The target is a PilZ domain-containing protein from Sphingomonadales, and the sequence used here may be just one domain of it.

Target sequence: MNAVFYSRPATPQRQREGERKSVRMIASIRERSATAHDAVISDLSRTGCRVSNIFLRAGNPIWVRFGHLAPIESRVIWARSDIAGIRFEHPLHPAVLDHITNRVAR

The site is a helix near the end of the target chain, together with the loops beside it. Facing it is a helical minibinder of 71 residues.

Starting binder: MSAWEAFYEALEQGPDAGIELFEEALERLKRSGSREEFEQLINLLAIFQQYFGDPEAFEKLAEKIRRLLEQ

This is the structural model for those sequences.
Amino acid sequence: MNAVFYSRPATPQRQREGERKSVRMIASIRERSATAHDAVISDLSRTGCRVSNIFLRAGNPIWVRFGHLAPIESRVIWARSDIAGIRFEHPLHPAVLDHITNRVAR
Amino acid sequence: MSAWEAFYEALEQGPDAGIELFEEALERLKRSGSREEFEQLINLLAIFQQYFGDPEAFEKLAEKIRRLLEQ
């Protein structure tokens, strides 16, 4: 299954195969049927990101909202304490990733 | 008006009015042939689509963009 490298945290290397941007930004994260909470986003790539200052459960669907963009369907791949690894259900277009890191994060 | 200014104006007007602004810009770029401006517009359209993630609204936007590219 192709998702083995991205659906299960086996090693940090497999979670980081895509190009990652070192960012520090706030995004709004919502679980199903819950209120949204702000969290800190880091290690952002077209396929996912690392989030902190939020308690999530591995396997749960979440919606990540960067600025005024529509919520991005995502899934929690792993979670430990107040840190989690997130995969986007659909990879971001390269221009969208650049937009988020260069114009939304400011 | 720069491409970024047109993009932000399109976001404020919503998907239907914004598509009309992008349609006009695309027609101008097809005539001018500027590759750099064309690539910028395509990138802005990709970002624009990300702002309107409603599946129904997205399908309407995608259909309009397909019509633009067929011309």
């Amino acid at each position: 299954m192709n998702a083995v490298f991205y659906s299960r945290p086996a090693t940090p290397q497999r979670q980081r195969e895509g190009e990652r941007k070192s960012v520090r930004m706030i995004a709004s994260i919502r679980e199903r049927s819950a209120t949204a909470h702000d969290a800190v986003i880091s290690d952002l790539s077209r396929t996912g990101c690392r989030v902190s200052n939020i308690f999530l459960r591995a396997g749960n669907p979440i919606w990540v909202r960067f600025g005024h963009l529509a919520p991005i369907e995502s899934r929690v791949i792993w979670a430990r304490s107040d840190i989690a690894g997130i995969r986007f259900e659909h990879p971001l277009h390269p221009a969208v990733l650049d937009h988020i890191t260069n114009r939304v994060a400011r | 008006m720069s491409a970024w200014e047109a993009f932000y104006e399109a976001l404020e007007q919503g998907p239907d009015a914004g598509i009309e602004l992008f349609e006009e810009a695309l027609e101008r770029l097809k005539r001018s042939g500027s590759r750099e401006e064309f690539e910028q517009l395509i990138n802005l359209l990709a970002i624009f689509q990300q702002y309107f993630g409603d599946p129904e609204a997205f399908e309407k936007l995608a259909e309009k963009i397909r019509r633009l590219l067929e011309q």

The target's helix presents A95, V96, H99 and R103, and its loops include H68 to A70 and H90 to H93. Every structure and outcome here is computed, so better and worse describe predictions, not measured affinities.

The starting binder relies mostly on its third helix. There, N43 rests on target A95, A46 on target H93, and I47 on target A95, V96 and H99. Binder Q50 lies against target L69 and V96 and shares a backbone hydrogen bond with target A70. Binder Y51 covers target H68, L69 and H99, hydrogen bonding to the last. From the first helix, W4 meets target R103. Each round mutates the best design so far, called the parent.

What happens with I47→V/Q50→A/Y51→F? The result is a large predicted loss. All three mutations trim the third helix: valine offers less surface to the target helix, alanine lacks the reach that brought Q50 to target L69 and V96, and phenylalanine has no hydroxyl to offer target H99. The variant cannot be placed reliably, so which trim matters most is unknown.

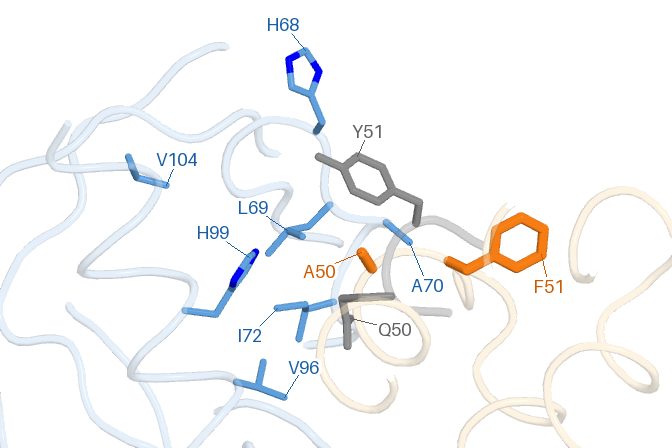
Y51→F and Q50→A near target H68, L69, A70, V96 and H99, with old side chains in gray, new ones in orange and target residues in blue. Here and below, any dashes link polar atoms that lie close in one sampled model; the description keeps to bonds found in a majority of the models.

How does the first helix take W4→F/F7→I/Y8→F? This variant is predicted to bind far worse. In the parent, W4 leans on target R103, Y8 grazes target H99 and R103, and F7 has no steady contact. Shrinking the tryptophan ring may cost packing, but there is no dependable model of the new complex to check.

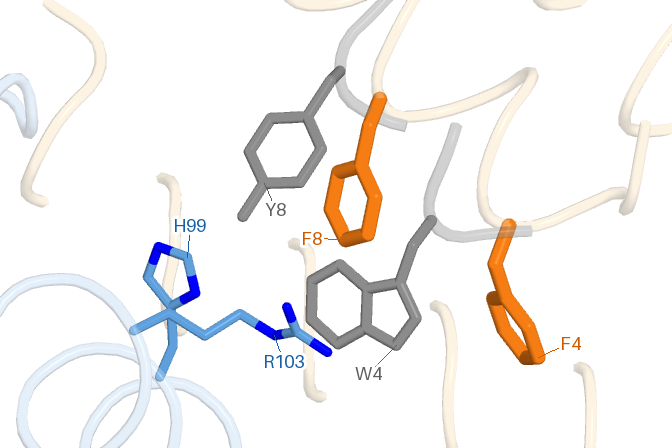
Y8→F and W4→F, overlaid on the parent's pose beside target H99 and R103.

What about Y8→F/A46→P/Y51→F? It is far inferior by the score and finds no clear position on the target. Proline replaces the alanine that touches target H93, and because it cannot donate a backbone hydrogen bond, it may distort the third helix. Both tyrosines also lose their hydroxyls.

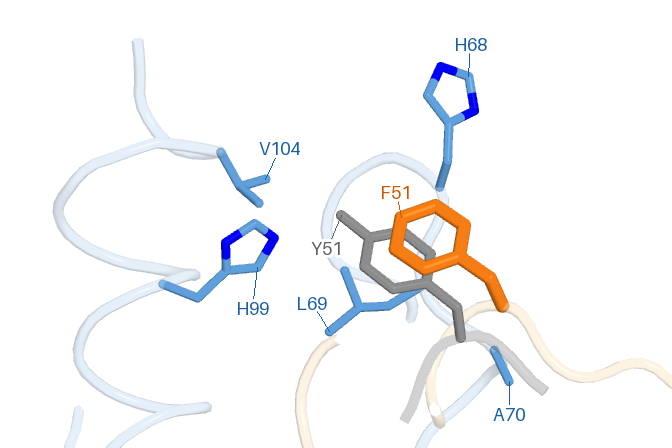
Y51→F on the parent's pose, with target H68, L69, A70 and H99.

Where does F7→K/A46→F/Y51→M lead? To a large predicted loss, with the binding mode unresolved. A bulky ring may not fit where alanine met target H93, and methionine cannot reproduce tyrosine's flat contact with target H68, L69 and H99. Lysine at binder position 7 could also unsettle the fold.

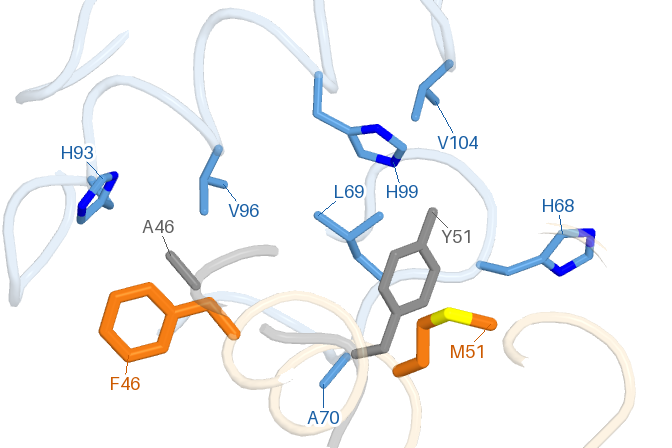
Y51→M and A46→F, superimposed on the parent's pose near target L69, H93 and H99.

How does F7→L/A46→V/Q50→L fare? It is predicted to bind worse, though the drop is less severe than the earlier ones. Valine adds a little bulk next to target H93, while leucine removes the polar amide that lay near target L69 and V96. The new contacts are too uncertain to explain the result.

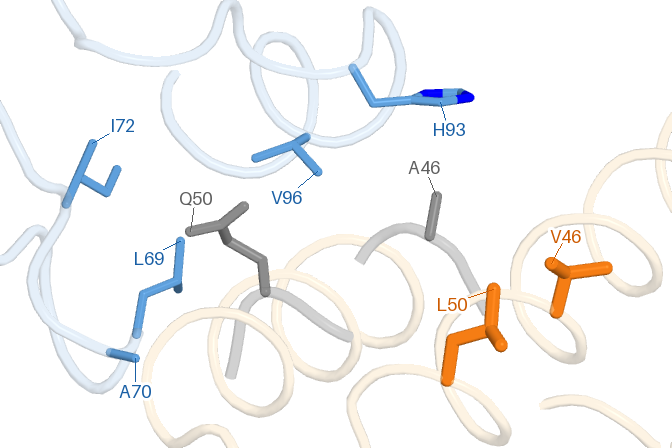
Q50→L and A46→V in the parent's pose, alongside target L69, A70, H93 and V96.

What does I47→V/Y51→P/F52→E do? It brings a large predicted loss. Proline removes the ring that covered target H68, L69 and H99, and glutamate puts a charge where F52 brushed target A70. With I47 shortened too, the third helix probably loses much of its nonpolar face, and no convincing complex emerges.

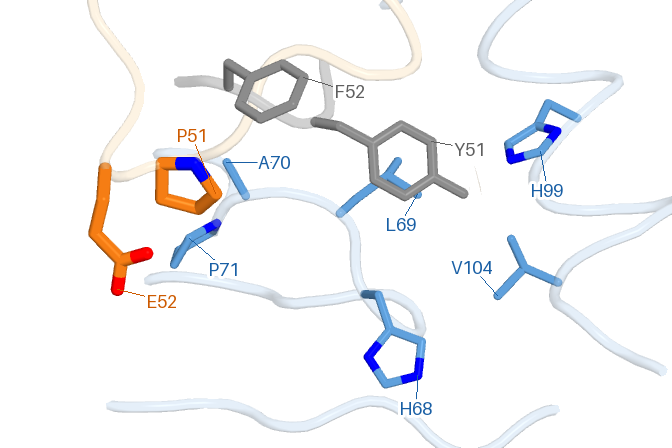
Y51→P and F52→E laid over the parent's pose, near target H68, L69, A70 and H99.

And Y8→N/A46→F/Y51→F? By the score it is far inferior, so the starting design remains the parent. The variant's placement is uncertain, but crowding at target H93 and loss of the Y51 hydrogen bond to target H99 are plausible costs. Asparagine also takes an aromatic ring off the first helix.

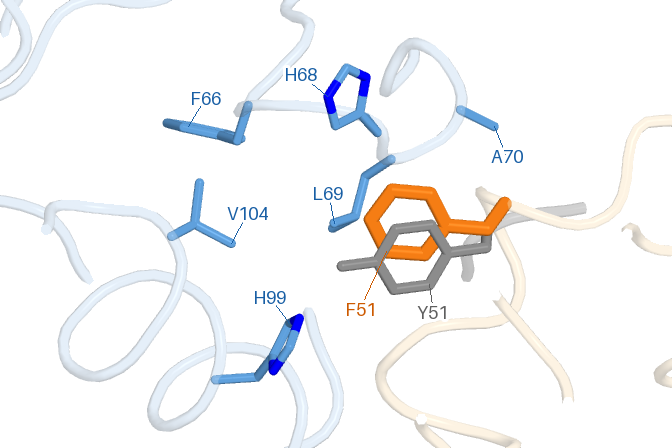
Y51→F, set in the parent's pose among target F66, H68, L69, A70 and H99.

What comes of Y8→F/E23→D/N43→H? A large predicted gain, and all three mutations pass into the new parent. Where Y8 only skimmed the target, F8 lies against target A95, V96 and H99. Binder position 43 trades its contact with target A95 for packing and a hydrogen bond with target H93. Position 23, in the second helix, has no steady contact before or after.

The whole binder shifts as well. Its W4 now meets target A95, I47 exchanges target H99 for H93, and A46 slips away from target H93. Binder Q50 leaves target L69 and gains a hydrogen bond to the backbone of target P91. Dropping a hydroxyl plausibly suits the nonpolar patch at target A95 and V96, but Y8→F also appeared in two losing sets, so its value seems to depend on its company.

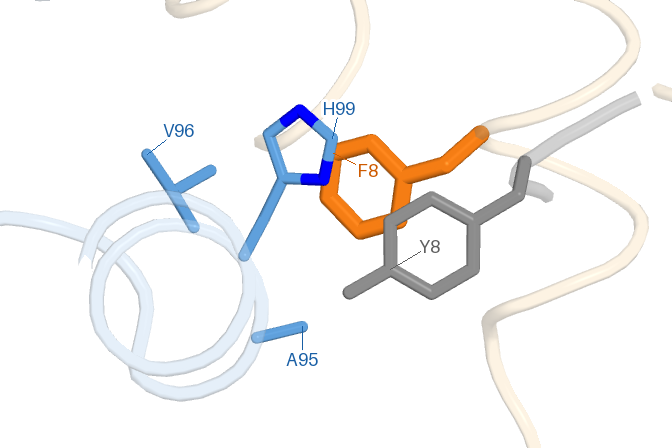
Y8→F against target A95, V96 and H99, with the old binder laid onto the new pose.

How does this parent respond to F8→Q/I47→Q/Q50→T? The variant is predicted to bind far worse and has no settled orientation. Polar glutamines replace two hydrophobic side chains that cover target A95 and V96. Threonine is probably too short to keep the hydrogen bonds from Q50 to the backbone of target P91 and H93.

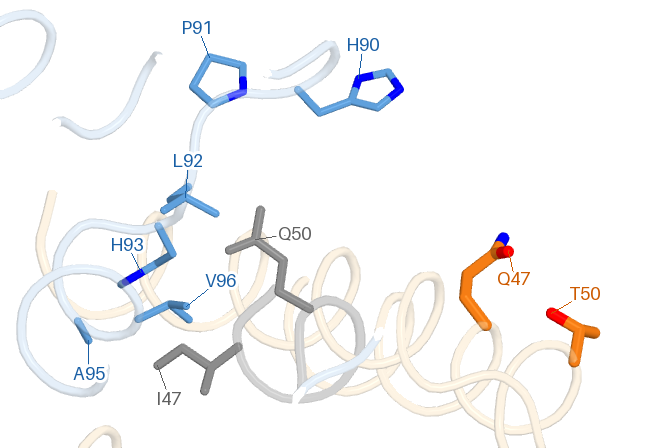
Q50→T and I47→Q on the parent's pose, facing target P91, H93, A95 and V96.

What is the effect of F8→H/I47→T/Q50→L? Another large predicted loss. Histidine and threonine bring polarity to the nonpolar patch on the target helix, while leucine's side chain cannot hydrogen bond to the target loop. The chemistry looks mismatched in both places, though no trustworthy structure confirms it.

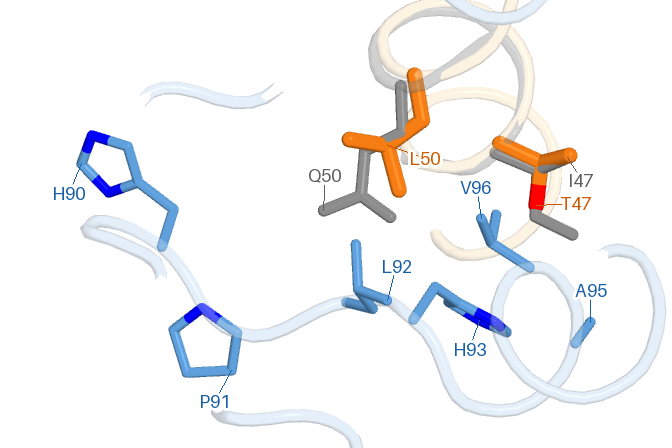
Q50→L and I47→T, overlaid on the parent's pose by target P91, L92, H93 and V96.

How does I47→L/Q50→M/F52→K compare? It is far inferior by the score, with no well-defined complex. Leucine stays hydrophobic but changes the shape presented to target H93, A95 and V96. Methionine has roughly glutamine's length without its amide, and lysine adds a charge near target A70. Any of these could contribute.

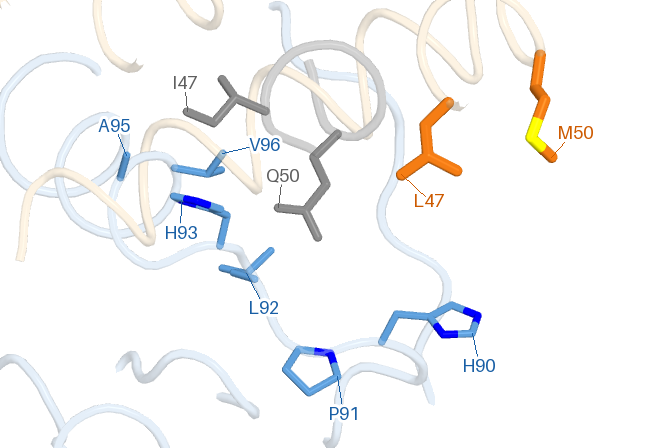
Q50→M and I47→L in the parent's pose, with target P91, H93, A95 and V96.

What follows from E5→D/F8→H/F52→M? Predicted binding falls sharply. The parent's E5 forms a salt bridge with target R103, which the shorter aspartate may struggle to reach. Histidine again makes position 8 more polar opposite target A95 and V96, while F52 had only a faint contact to lose. Where the variant sits is unclear.

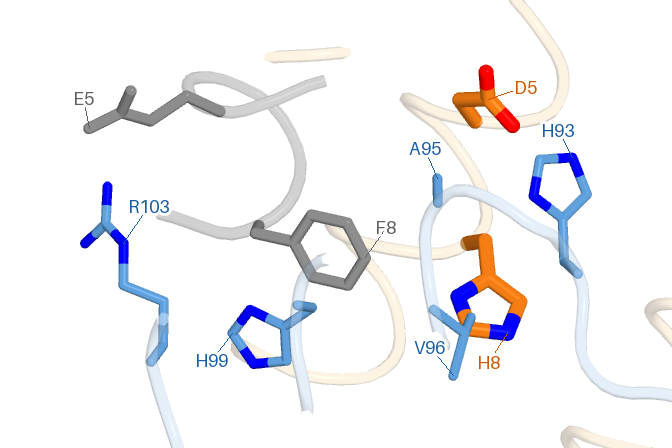
F8→H and E5→D, superimposed on the parent's pose near target A95, V96, H99 and R103.

What about H43→S/I47→T/Q50→Y? This is a large predicted loss, and the binder cannot be positioned with confidence. All three original residues engage target H93. Serine and threonine would offer it less surface, and tyrosine's rigid ring is unlikely to mimic glutamine against the loop backbone.

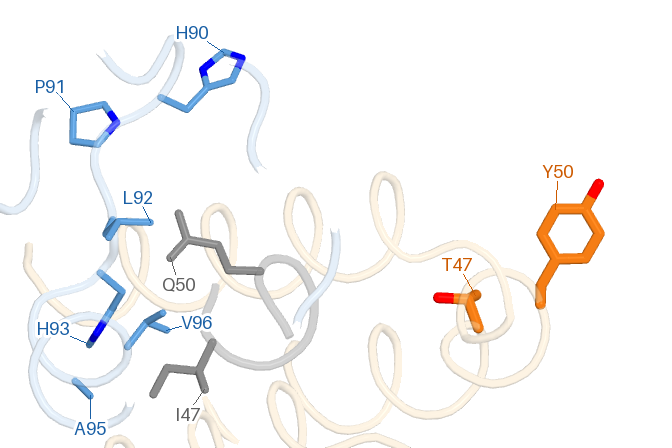
Q50→Y and I47→T laid onto the parent's pose, beside target P91, L92, H93 and A95.

Where does F8→Y/H43→S/Q50→K leave the design? Far below the parent by the score, and without a reliable bound structure. The hydroxyl returns to a ring that now faces target A95 and V96, and serine removes the ring next to target H93. Lysine can donate hydrogen bonds but cannot accept them, so it may replace only part of what Q50 does.

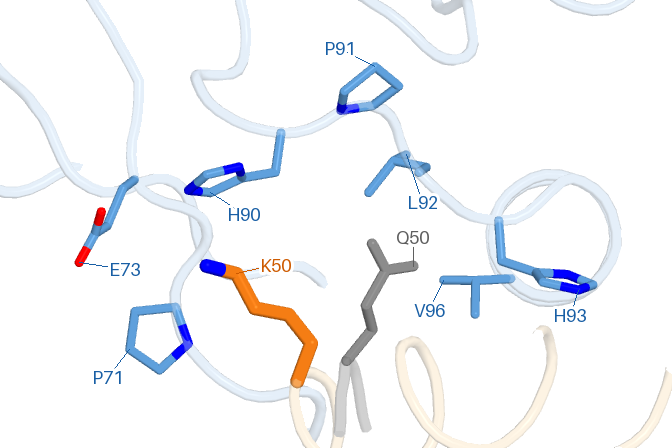
Q50→K on the parent's pose, among target E73, H90, P91, L92 and H93.

What happens with A46→V/A62→L/L69→A? The design is predicted to bind better and becomes the parent, keeping all three mutations. The pose shifts, and V46 sits against target H93, which alanine hardly reached. Its extra methyl groups plausibly fill a small gap.

Binder positions 62 and 69, in the fourth helix, make no steady target contact but could alter how the helices pack, so valine cannot take sole credit. A46→V was also part of a predicted loss earlier, with different partners and a different parent.

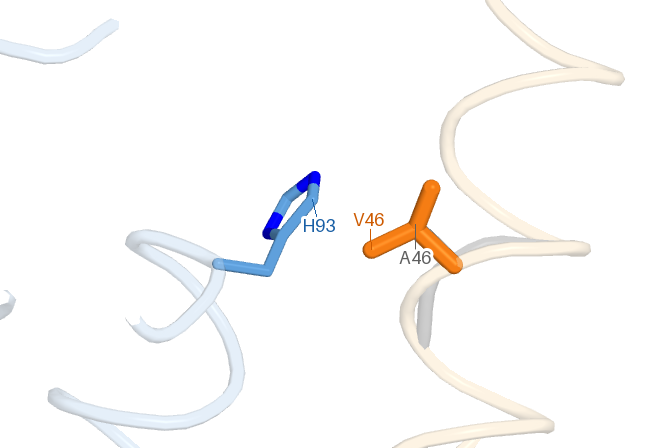
A46→V next to target H93.

How does G33→K/R35→P/E36→R fare? The prediction is essentially unchanged, and the parent stays. These binder positions lie in a loop and at the start of the third helix, with no steady target contact in either design. Proline is often tolerated in a helix's first turn, which may be why it passes here.

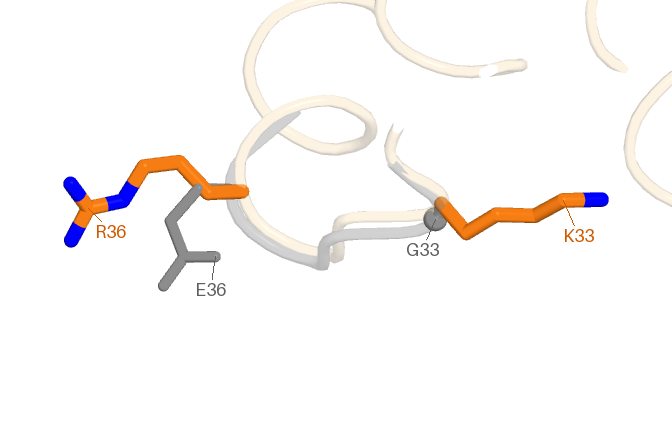
E36→R and G33→K, with no target residue close enough to be drawn.

What does E5→R/F8→L/F52→L bring? A large predicted loss, with no clear docking arrangement. Leucine is hydrophobic but lacks the broad ring that F8 lays across target A95, V96 and H99. Binder E5 now only grazes target R103, yet an arginine there could repel it. The mutation at F52 alters a marginal contact with target A70.

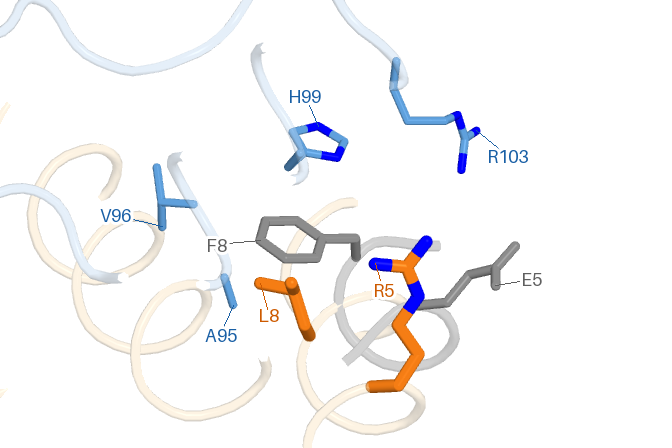
F8→L and E5→R, overlaid on the parent's pose with target A95, V96, H99 and R103.

And what of E12→V/V46→Q/I47→A? It is predicted to bind far worse. Alanine removes most of the side chain that spans target H93, A95 and V96, and glutamine replaces the compact valine at target H93. Binder E12 only brushes target H99 and R103, so the other two mutations seem likelier causes, though the variant's own contacts are uncertain.

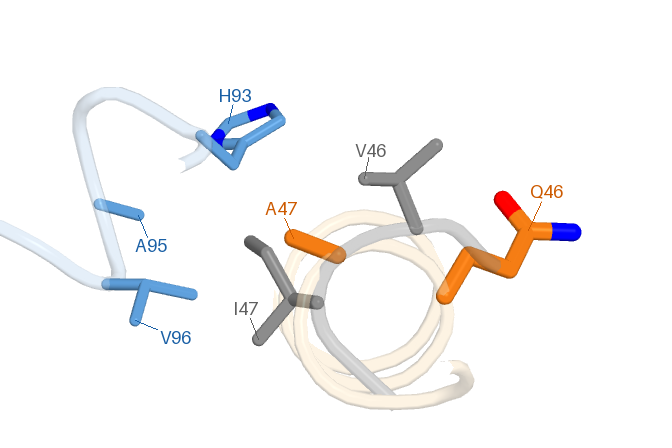
I47→A and V46→Q near target H93, A95 and V96.

The best design overall comes from round 15 and carries Y8→F/E23→D/N43→H/A46→V/A62→L/L69→A. It is predicted to bind far better than the start, and its interface is modelled with confidence.

Final binder: MSAWEAFFEALEQGPDAGIELFDEALERLKRSGSREEFEQLIHLLVIFQQYFGDPEAFEKLLEKIRRLAEQ

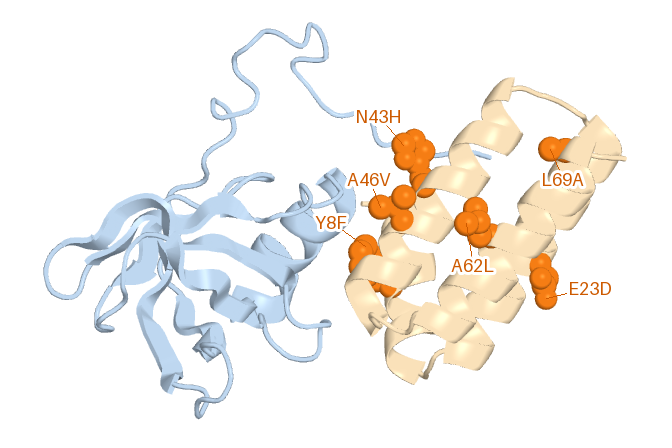
The final complex, with the target in pale blue, the binder in pale orange and the side chains that differ from the start as orange spheres.

The predictions favor a binder that covers the target helix with hydrophobic side chains and meets the preceding loop with hydrogen bonds. Over target A95 and V96, that means a nonpolar ring at binder position 8 and a branched isoleucine at 47, with W4 adding cover at target H93 and A95. Around target H93, they favor a histidine at 43 that both packs and hydrogen bonds, and a compact valine at 46. Binder Q50 supplies a long polar side chain for the backbone of target P91 and H93, while the aromatic Y51 rests on target L69 and pairs its backbone with target A70.

The predictions disfavor sets that put polar residues at binder positions 8 or 47, shrink I47, replace Q50 or Y51, place a bulky ring at 46, or introduce proline into the contacting stretch of the third helix. The region around that helix's start appears more tolerant. Because every round changes three residues together, these preferences are inferred from combinations, and none is established for a single mutation.